Nanobody variants against a phage-related protein from Persephonella

Target sequence: MAEILVLTDDKVYRLYILDSVVKDIDKLKDKRSIKSIKIGIGRLAERIPNKPEQWESIKGCENLFELKIKPYRLACYVKGMDILILHIWRVQKNMSKQKRVDIEKACRIAKEVKDEFEKLVRGI

Starting nanobody, numbered sequentially along the chain: QVQLVQSGGGLVQAGGSLRLSCAASVRLRLLSAIGWYRQAPGKQRELVADIDTRGDTNYADSGKGRFTISRDNAKNTVYLQMNRLKPEDTAVYYCHAKDWIDGDENAWGQGTQVTVSS

Predicted starting complex, target first:
């Protein structure tokens, strides 16, 4: 079962992240990418971006959005002021099949964790 | 705000051993580094050992070969095993952690006295 970690709870948005995503970020070999991703996540706690080159809904998956931190994408499940980061992937040129696979994976993960996440948000 | 609660420490004769513990209020996964500093009277606080999220350890020369840092993720606790203690190891030992998302945020434990008699 995926572990949901509380990342911040004292900003405009409350951020949560799956333990697996933290591991995936820390495994990246490029320290600049790690730093850029962490900065982008931190900014999300203050404001959801409103430009499609930064933030876009994932079609076919309710309440699921892409946070775009080139060349990475983070799948974010949004419920009100609570945002769960549940998947990260790298987008490569001419790799549309892999992009589709990662979007489908994010949708599957969202379905698997939705009930646990909503319980955590309510404090039950 | 990460809180760190220390335990362990005390008085021990030279050549003895002590184990320091530090429990975090958050999952250790969300601390980019956690470890120990020490401060002897009249001296600057200095790194003793730390461990990062990958499990990579870093030891200061003064304790290398005698001190071992380890972690228990289930208990959100980090340990410093100190063997073959010397009077020079006498200091207040502080647990220290860096926040995963904001690396400029630092947390410090309350400190514990380690005294090594000759």
């Amino acid at each position: 079962m995926a572990e949901i970690l509380v990342l911040t709870d004292d900003k405009v948005y409350r951020l949560y992240i799956l333990d697996s995503v933290v591991k995936d970020i820390d495994k990246l070999k490029d320290k600049r990418s790690i730093k850029s991703i962490k900065i982008g996540i931190g900014r999300l706690a203050e404001r959801i971006p409103n430009k499609p080159e930064q933030w876009e809904s994932i079609k076919g998956c309710e309440n699921l959005f892409e946070l775009k931190i080139k060349p990475y994408r983070l799948a974010c499940y949004v419920k009100g002021m609570d945002i769960l980061i549940l998947h990260i992937w790298r987008v490569q040129k001419n790799m549309s099949k892999q992009k589709r696979v990662d979007i489908e994976k994010a949708c599957r993960i969202a379905k698997e964790v939705k009930d646990e996440f909503e319980k955590l948000v309510r404090g039950i | 705000q990460v809180q760190l609660v220390q335990s362990g420490g005390g008085l021990v004769q030279a050549g003895g051993s002590l184990r320091l513990s530090c429990a975090a209020s958050v999952r250790l996964r969300l601390l980019s580094a956690i470890g120990w500093y020490r401060q002897a009277p009249g001296k600057q606080r200095e790194l003793v050992a730390d461990i990062d999220t990958r499990g990579d350890t870093n030891y200061a020369d003064s304790g290398k070969g005698r001190f071992t840092i380890s972690r228990d993720n289930a208990k959100n606790t980090v340990y410093l095993q100190m063997n073959r203690l010397k009077p020079e190891d006498t200091a207040v030992y502080y647990c220290h952690a860096k926040d995963w998302i904001d690396g400029d945020e630092n947390a410090w434990g309350q400190g514990t006295q380690v005294t090594v008699s000759s």

All structures and effects on binding described here were computed, and none was measured.

Variant 1. Following the edit of arginine 27 to valine in CDR1, the binder was predicted to bind more weakly. Arg27 had formed a salt bridge with Glu3, in a target loop, and rested against Leu5, on a target strand. Valine, short and uncharged, only grazed Leu5. The binder's Arg29 also traded contact with the target's Lys23 for contact with Asp19. The lost charge pair and shorter reach probably explained the decline, and the starting design remained the current lead.

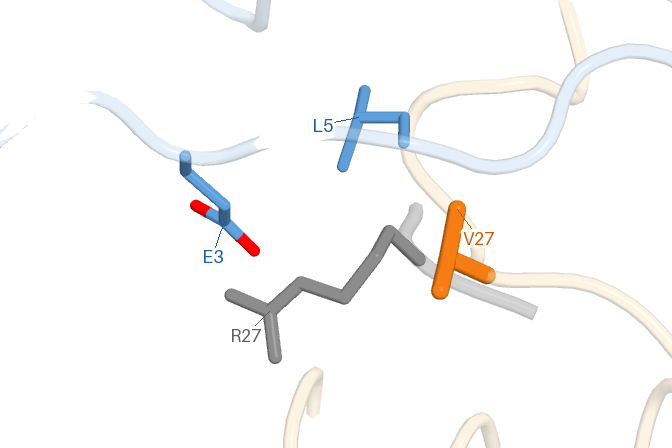
Arginine 27 to valine beside the target's Glu3 and Leu5, with the old side chain in gray, the new one in orange and target residues in blue. Throughout, dashed lines are the polar contacts of just the one model drawn; only those that persist from model to model count as bonds in the text.

Variant 2. The glutamate 105 to isoleucine variant, edited in CDR3, was expected to keep about the affinity of the current lead. Neither side chain made lasting contact with the target, so replacing a charge with a hydrophobic group apparently mattered little here. The edit was not kept.

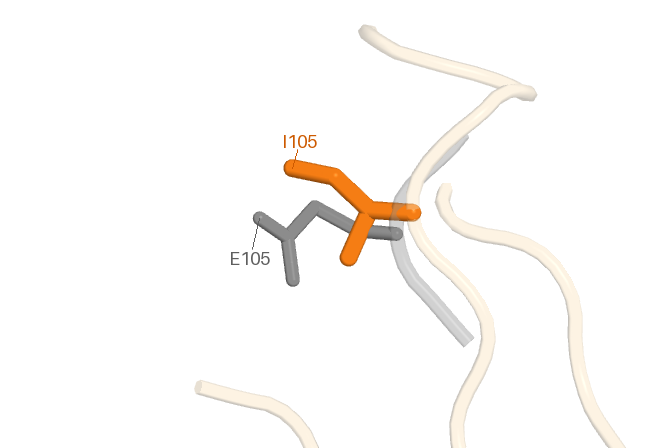
Glutamate 105 to isoleucine, with no target residue close enough to draw.

Variant 3. With arginine 27 to alanine and arginine 29 to aspartate, both in CDR1, interaction was predicted to be strongly disfavored. Ala27 still touched the target's Leu5 but could not pair with Glu3. Arg29 had lain across the target's Leu5, Val22 and Lys23 and formed a salt bridge with Asp19, though its charge sat near that of Lys23. Asp29 lost these contacts and placed a negative charge near Asp19. Lost attraction and new repulsion probably both contributed, and neither edit was retained.

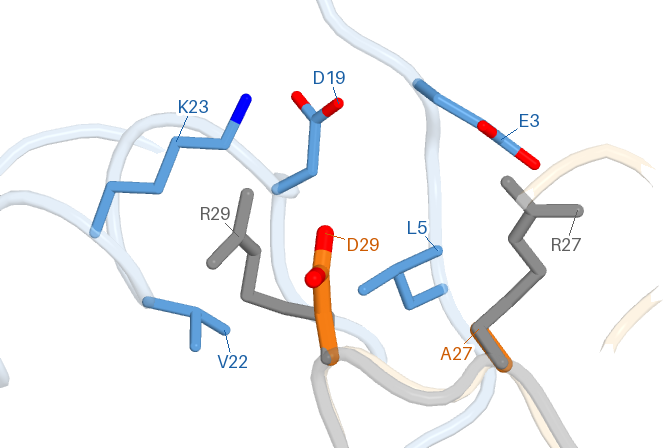
Arginine 27 to alanine and arginine 29 to aspartate, with the target's Glu3, Leu5, Asp19, Val22 and Lys23.

Variant 4. For arginine 27 to tyrosine in CDR1 and isoleucine 101 to lysine in CDR3, the predicted effect on binding was very unfavorable. The binder could not be placed reliably, so the new contacts were unknown. Ile101 had nestled against the target's Leu7, Lys38 and Ile41, where lysine would bring a positive charge near another. Tyrosine could not replace the salt bridge to the target's Glu3. Either edit might have been responsible, and both were dropped.

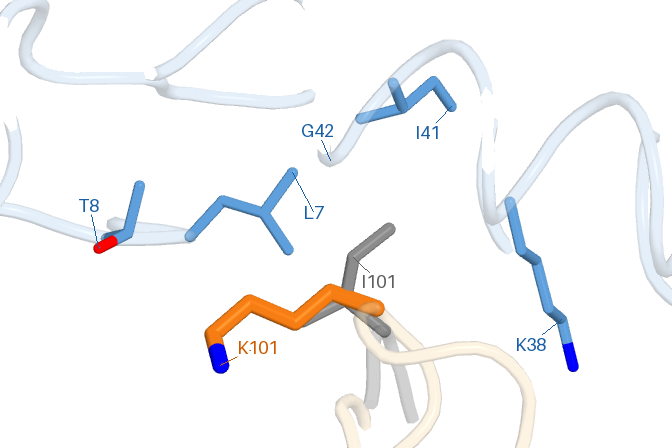
Isoleucine 101 to lysine, with the target's Leu7, Thr8, Lys38, Ile41 and Gly42.

Variant 5. Following leucine 30 to phenylalanine in CDR1 and isoleucine 101 to leucine in CDR3, the binder was predicted to bind far more weakly. Again no dependable binding arrangement emerged. Leu30 had sat against the target's strand residues Leu5 and Leu7, the latter shared with Ile101. Both edits preserved hydrophobicity, which suggested a problem of shape, perhaps the bulk of the aromatic ring. This variant alone could not assign the cause, and it was set aside.

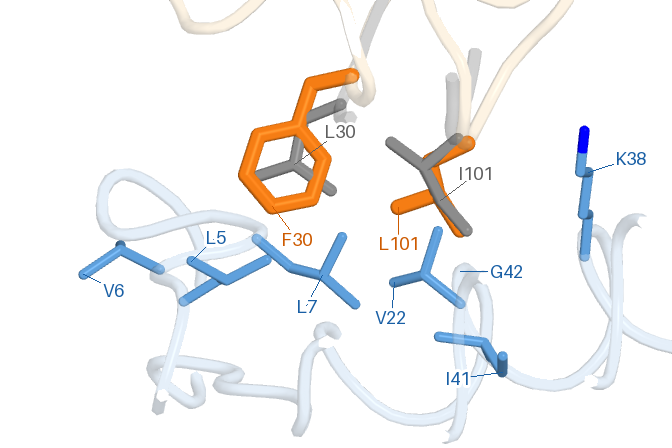
Leucine 30 to phenylalanine and isoleucine 101 to leucine, with the target's Leu5, Val6, Leu7, Val22, Lys38, Ile41 and Gly42.

Variant 6. The variant combining leucine 30 to threonine in CDR1 and arginine 54 to lysine in CDR2 was expected to lose affinity. The smaller, more polar Thr30 reached the target's Leu5 but not Leu7, and the binder's Ile101 also lost Leu7. Lys54 leaned on the target's Asp26, which arginine had only brushed. The binder's Trp100 lost its nonpolar contact with Asp26, while Arg29 gained contact with the target's Asp19. Poorer coverage of Leu7 was a plausible cause, though neither edit was tested alone. The current lead was unchanged.

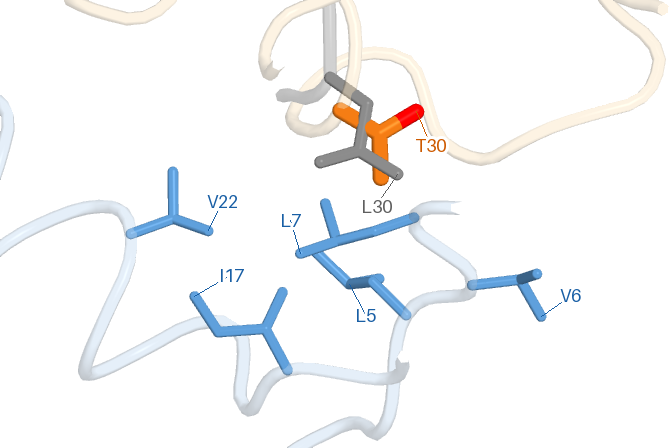
Leucine 30 to threonine, with the target's Leu5, Val6, Leu7, Ile17 and Val22.

Variant 7. With serine 32 to glutamate in CDR1 and threonine 53 to lysine in CDR2, interaction was predicted to be favored. Ser32 had made no lasting contact, whereas Glu32 formed a salt bridge with the target's Lys38. Thr53 had hydrogen-bonded to the target's Asp26, and Lys53 now lay against it in a salt bridge. Each new charge also sat near a like one on the target, Glu32 near Asp26 and Lys53 near Lys38, but the attractions apparently prevailed. The binder's Gln1 gained a backbone hydrogen bond with the target's Asp10, and Arg29 gained contact with Asp19. The edits shared the credit, and this variant became the current lead.

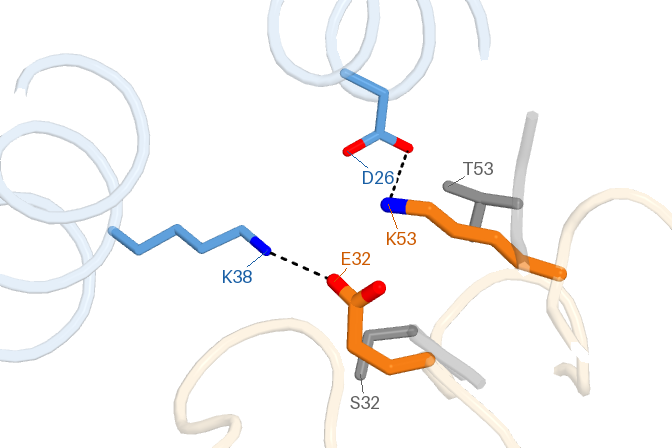
Serine 32 to glutamate and threonine 53 to lysine, with the target's Asp26 and Lys38.

Variant 8. For glutamate 32 to glutamine and isoleucine 101 to arginine, the modelled effect on binding was very unfavorable. Neutral Gln32 gave up the salt bridge and only skimmed the target's Asp26 and Lys38. Arg101 touched the target's Leu7 and hydrogen-bonded to its backbone, but lost Lys38 and Ile41. The binder's Trp100 lost the target's Ile17, and the Gln1 bond to Asp10 disappeared. Both edits loosened the hold on Lys38, which may have explained the large decline. Neither was kept.

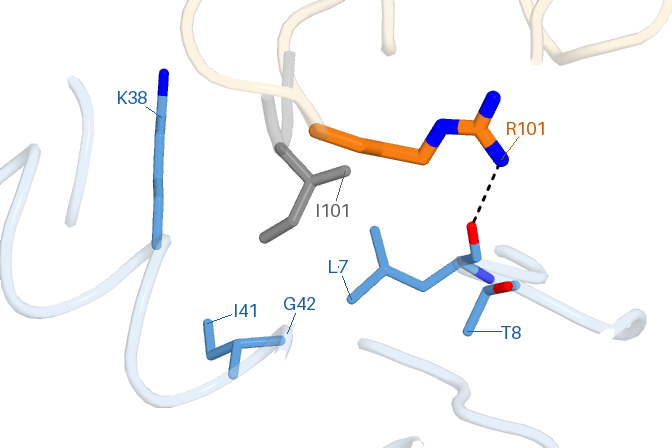
Isoleucine 101 to arginine, with the target's Leu7, Thr8, Lys38, Ile41 and Gly42.

Variant 9. Following arginine 29 to isoleucine, the binder was predicted to bind more strongly. Ile29 stayed against Val22 and Lys23 on the target helix but gave up Leu5 and the salt bridge with Asp19. The binder's Leu30 also lost the target's Leu7, and Gln1 lost its bond to Asp10. The gain despite these losses suggested that a compact hydrophobic side chain suited Val22 and the aliphatic stem of Lys23, while removing the repulsion from that lysine. This variant became the current lead.

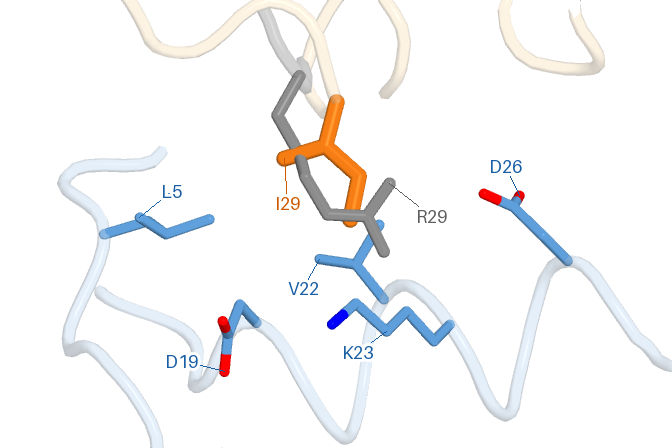
Arginine 29 to isoleucine, with the target's Leu5, Asp19, Val22, Lys23 and Asp26.

Variant 10. The tryptophan 100 to aspartate variant, edited in CDR3, was expected to lose much of its affinity. It could not be positioned on the target with any certainty. Trp100 had spanned the target's Leu7, Ile17, Val22, Ile25, Asp26 and Lys38, with a hydrogen bond to Asp26 and a backbone hydrogen bond to Lys38. A small acid could hardly fill this largely hydrophobic site between strands and helices, and would probably repel Asp26. Tryptophan was retained.

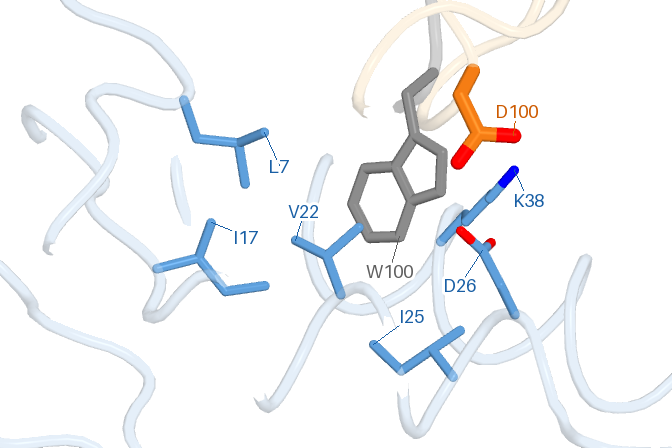
Tryptophan 100 to aspartate, laid onto the earlier design's pose, with the target's Leu7, Ile17, Val22, Ile25, Asp26 and Lys38.

Variant 11. With isoleucine 101 to glutamine, interaction was predicted to be largely unaffected. Gln101 exchanged the nonpolar contacts with the target's Leu7, Lys38 and Ile41 for a hydrogen bond to the Lys38 backbone. The binder's Glu32 also no longer sat near the like charge of the target's Asp26. These changes may have offset the lost packing, so the position seemed to tolerate a neutral polar residue. The edit was not carried forward.

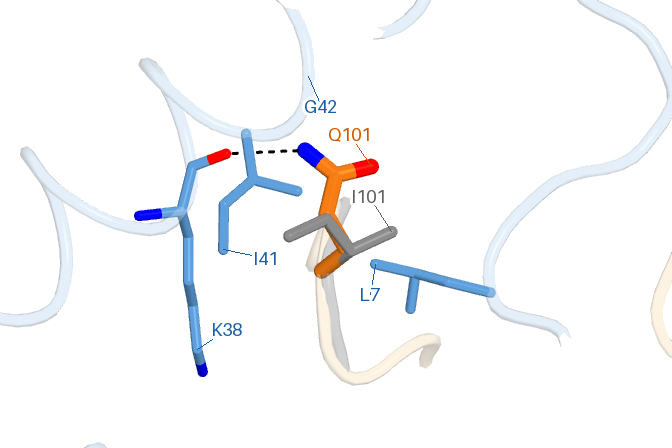
Isoleucine 101 to glutamine, with the target's Leu7, Lys38, Ile41 and Gly42.

Variant 12. For arginine 27 to glutamate and isoleucine 29 to valine, the computed effect on binding was very unfavorable. Glu27 still rested on the target's Leu5 but now faced Glu3 with a like charge. The shorter Val29 lost the target's Lys23 and only grazed Leu5 and Val22. The binder's Gln1 and Leu30 regained the target's Asp10 and Leu7, respectively, without rescuing it. Charge reversal and looser packing were both plausible causes, and both edits were dropped.

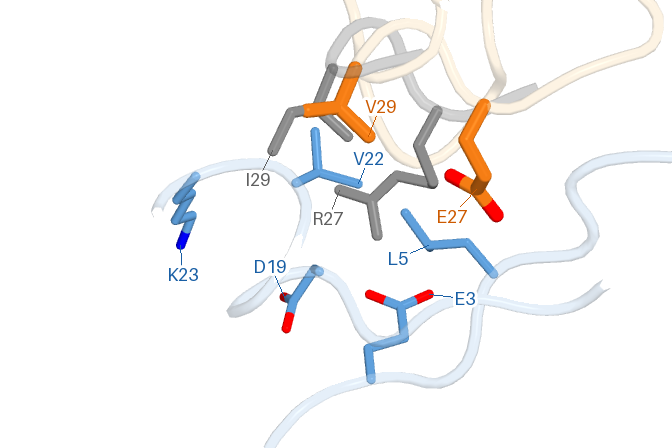
Arginine 27 to glutamate and isoleucine 29 to valine, with the target's Glu3, Leu5, Asp19, Val22 and Lys23.

Variant 13. Following tryptophan 100 to glutamine and isoleucine 101 to phenylalanine, the binder was predicted to bind far more weakly. Gln100 touched and hydrogen-bonded to the target's Lys38 but abandoned the rest of the tryptophan site. Phe101 kept the isoleucine's contacts and extended to the target's Val22 and Ile25. The binder's Glu32 moved clear of the target's Asp26, while Lys53 approached the like charge of Lys38. A neighboring ring apparently could not replace tryptophan, as Ile17 went uncovered and the hydrogen bond to Asp26 was lost. The current lead stood.

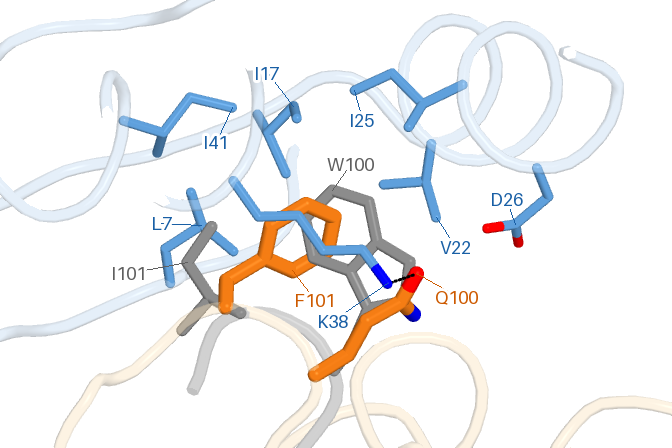
Tryptophan 100 to glutamine and isoleucine 101 to phenylalanine, with the target's Leu7, Ile17, Val22, Ile25, Asp26, Lys38 and Ile41.

Variant 14. The variant combining isoleucine 29 to alanine and tryptophan 100 to tyrosine was expected to lose affinity sharply. Ala29 lost the target's Lys23 and scarcely reached Val22. Tyr100 preserved the hydrogen bonding and the contacts with Val22 and Lys38, but no longer lay against the target's Leu7, Ile17, Ile25 or Asp26. The binder's Gln1 and Leu30 recovered their contacts with Asp10 and Leu7, and Glu32 moved clear of Asp26. These changes apparently could not make up for the hydrophobic bulk lost at both positions, and neither edit was kept.

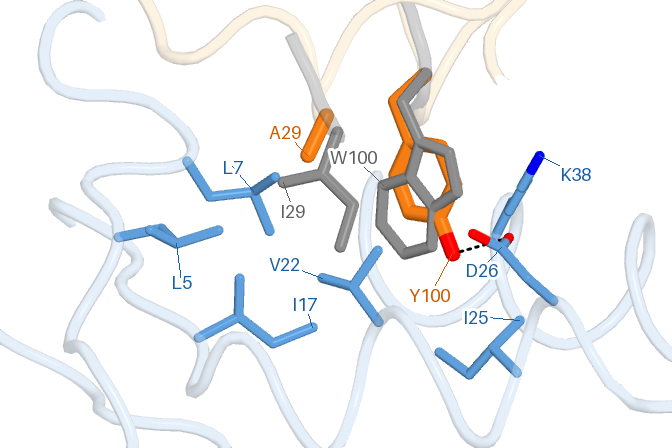
Isoleucine 29 to alanine and tryptophan 100 to tyrosine, with the target's Leu5, Leu7, Ile17, Val22, Ile25, Asp26 and Lys38.

Variant 15. With leucine 31 to isoleucine in CDR1 and isoleucine 101 to leucine in CDR3, interaction was predicted to be favored. Position 31 made no lasting target contact before or after. Leu101 met the same target residues as isoleucine, Leu7, Lys38 and Ile41, while Trp100 lost its nonpolar contact with Asp26. The contacts did not explain the gain, and neither edit could be credited alone. Leucine's acceptance here did point to Phe30 as the likelier problem in variant 5, although the background differed. This variant became the current lead.

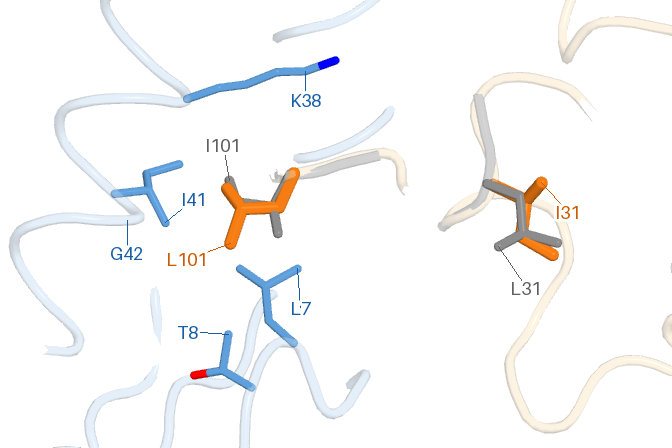
Isoleucine 101 to leucine and leucine 31 to isoleucine, with the target's Leu7, Thr8, Lys38, Ile41 and Gly42.

Variant 16. For alanine 33 to threonine in CDR1 and glutamate 105 to isoleucine in CDR3, the predicted effect on binding was roughly neutral. Neither position engaged the target consistently before or after, which probably explained the result. The edits were not kept.

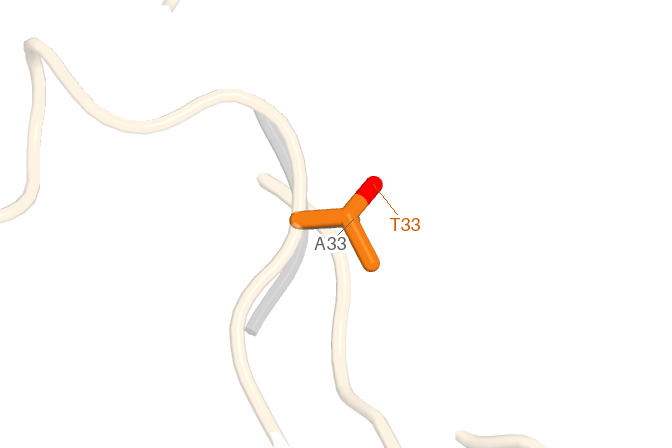
Alanine 33 to threonine, with no target residue close enough to draw.

The best design was variant 15, carrying Ile29, Ile31, Glu32, Lys53 and Leu101. It was predicted to bind far better than the start, with a confidently modelled interface in which Leu30 touched the target's Leu5 and Leu7 and the framework residue Gln1 hydrogen-bonded to Asp10.

Final sequence: QVQLVQSGGGLVQAGGSLRLSCAASVRLILIEAIGWYRQAPGKQRELVADIDKRGDTNYADSGKGRFTISRDNAKNTVYLQMNRLKPEDTAVYYCHAKDWLDGDENAWGQGTQVTVSS

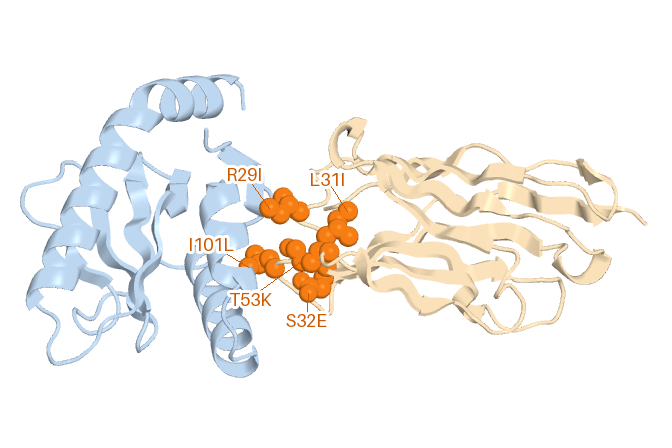
The whole final complex, with the target in pale blue, the binder in pale orange and side chains that differ from the start as orange spheres.

Against this target, the predictions favored a hydrophobic center flanked by matched charges. At the center, they favored tryptophan at binder position 100, covering the target's Leu7, Ile17, Val22 and Ile25 while hydrogen-bonding to Asp26. Around it they favored isoleucine at 29 against the target's Val22 and Lys23, leucine at 30 against Leu5 and Leu7, and leucine or isoleucine at 101 beside Ile41, where glutamine was also tolerated. The preferred charges were Arg27 opposite the target's Glu3 and, introduced together, Glu32 and Lys53 opposite its Lys38 and Asp26. Edits at 33 and 105 made little difference.

The predictions argued most directly against valine at 27 and aspartate at 100. On the weaker evidence of paired edits, they also disfavored other replacements for Arg27 or Trp100, acidic or smaller residues at 29, phenylalanine or threonine at 30, loss of the charge at 32, and a positive charge at 101.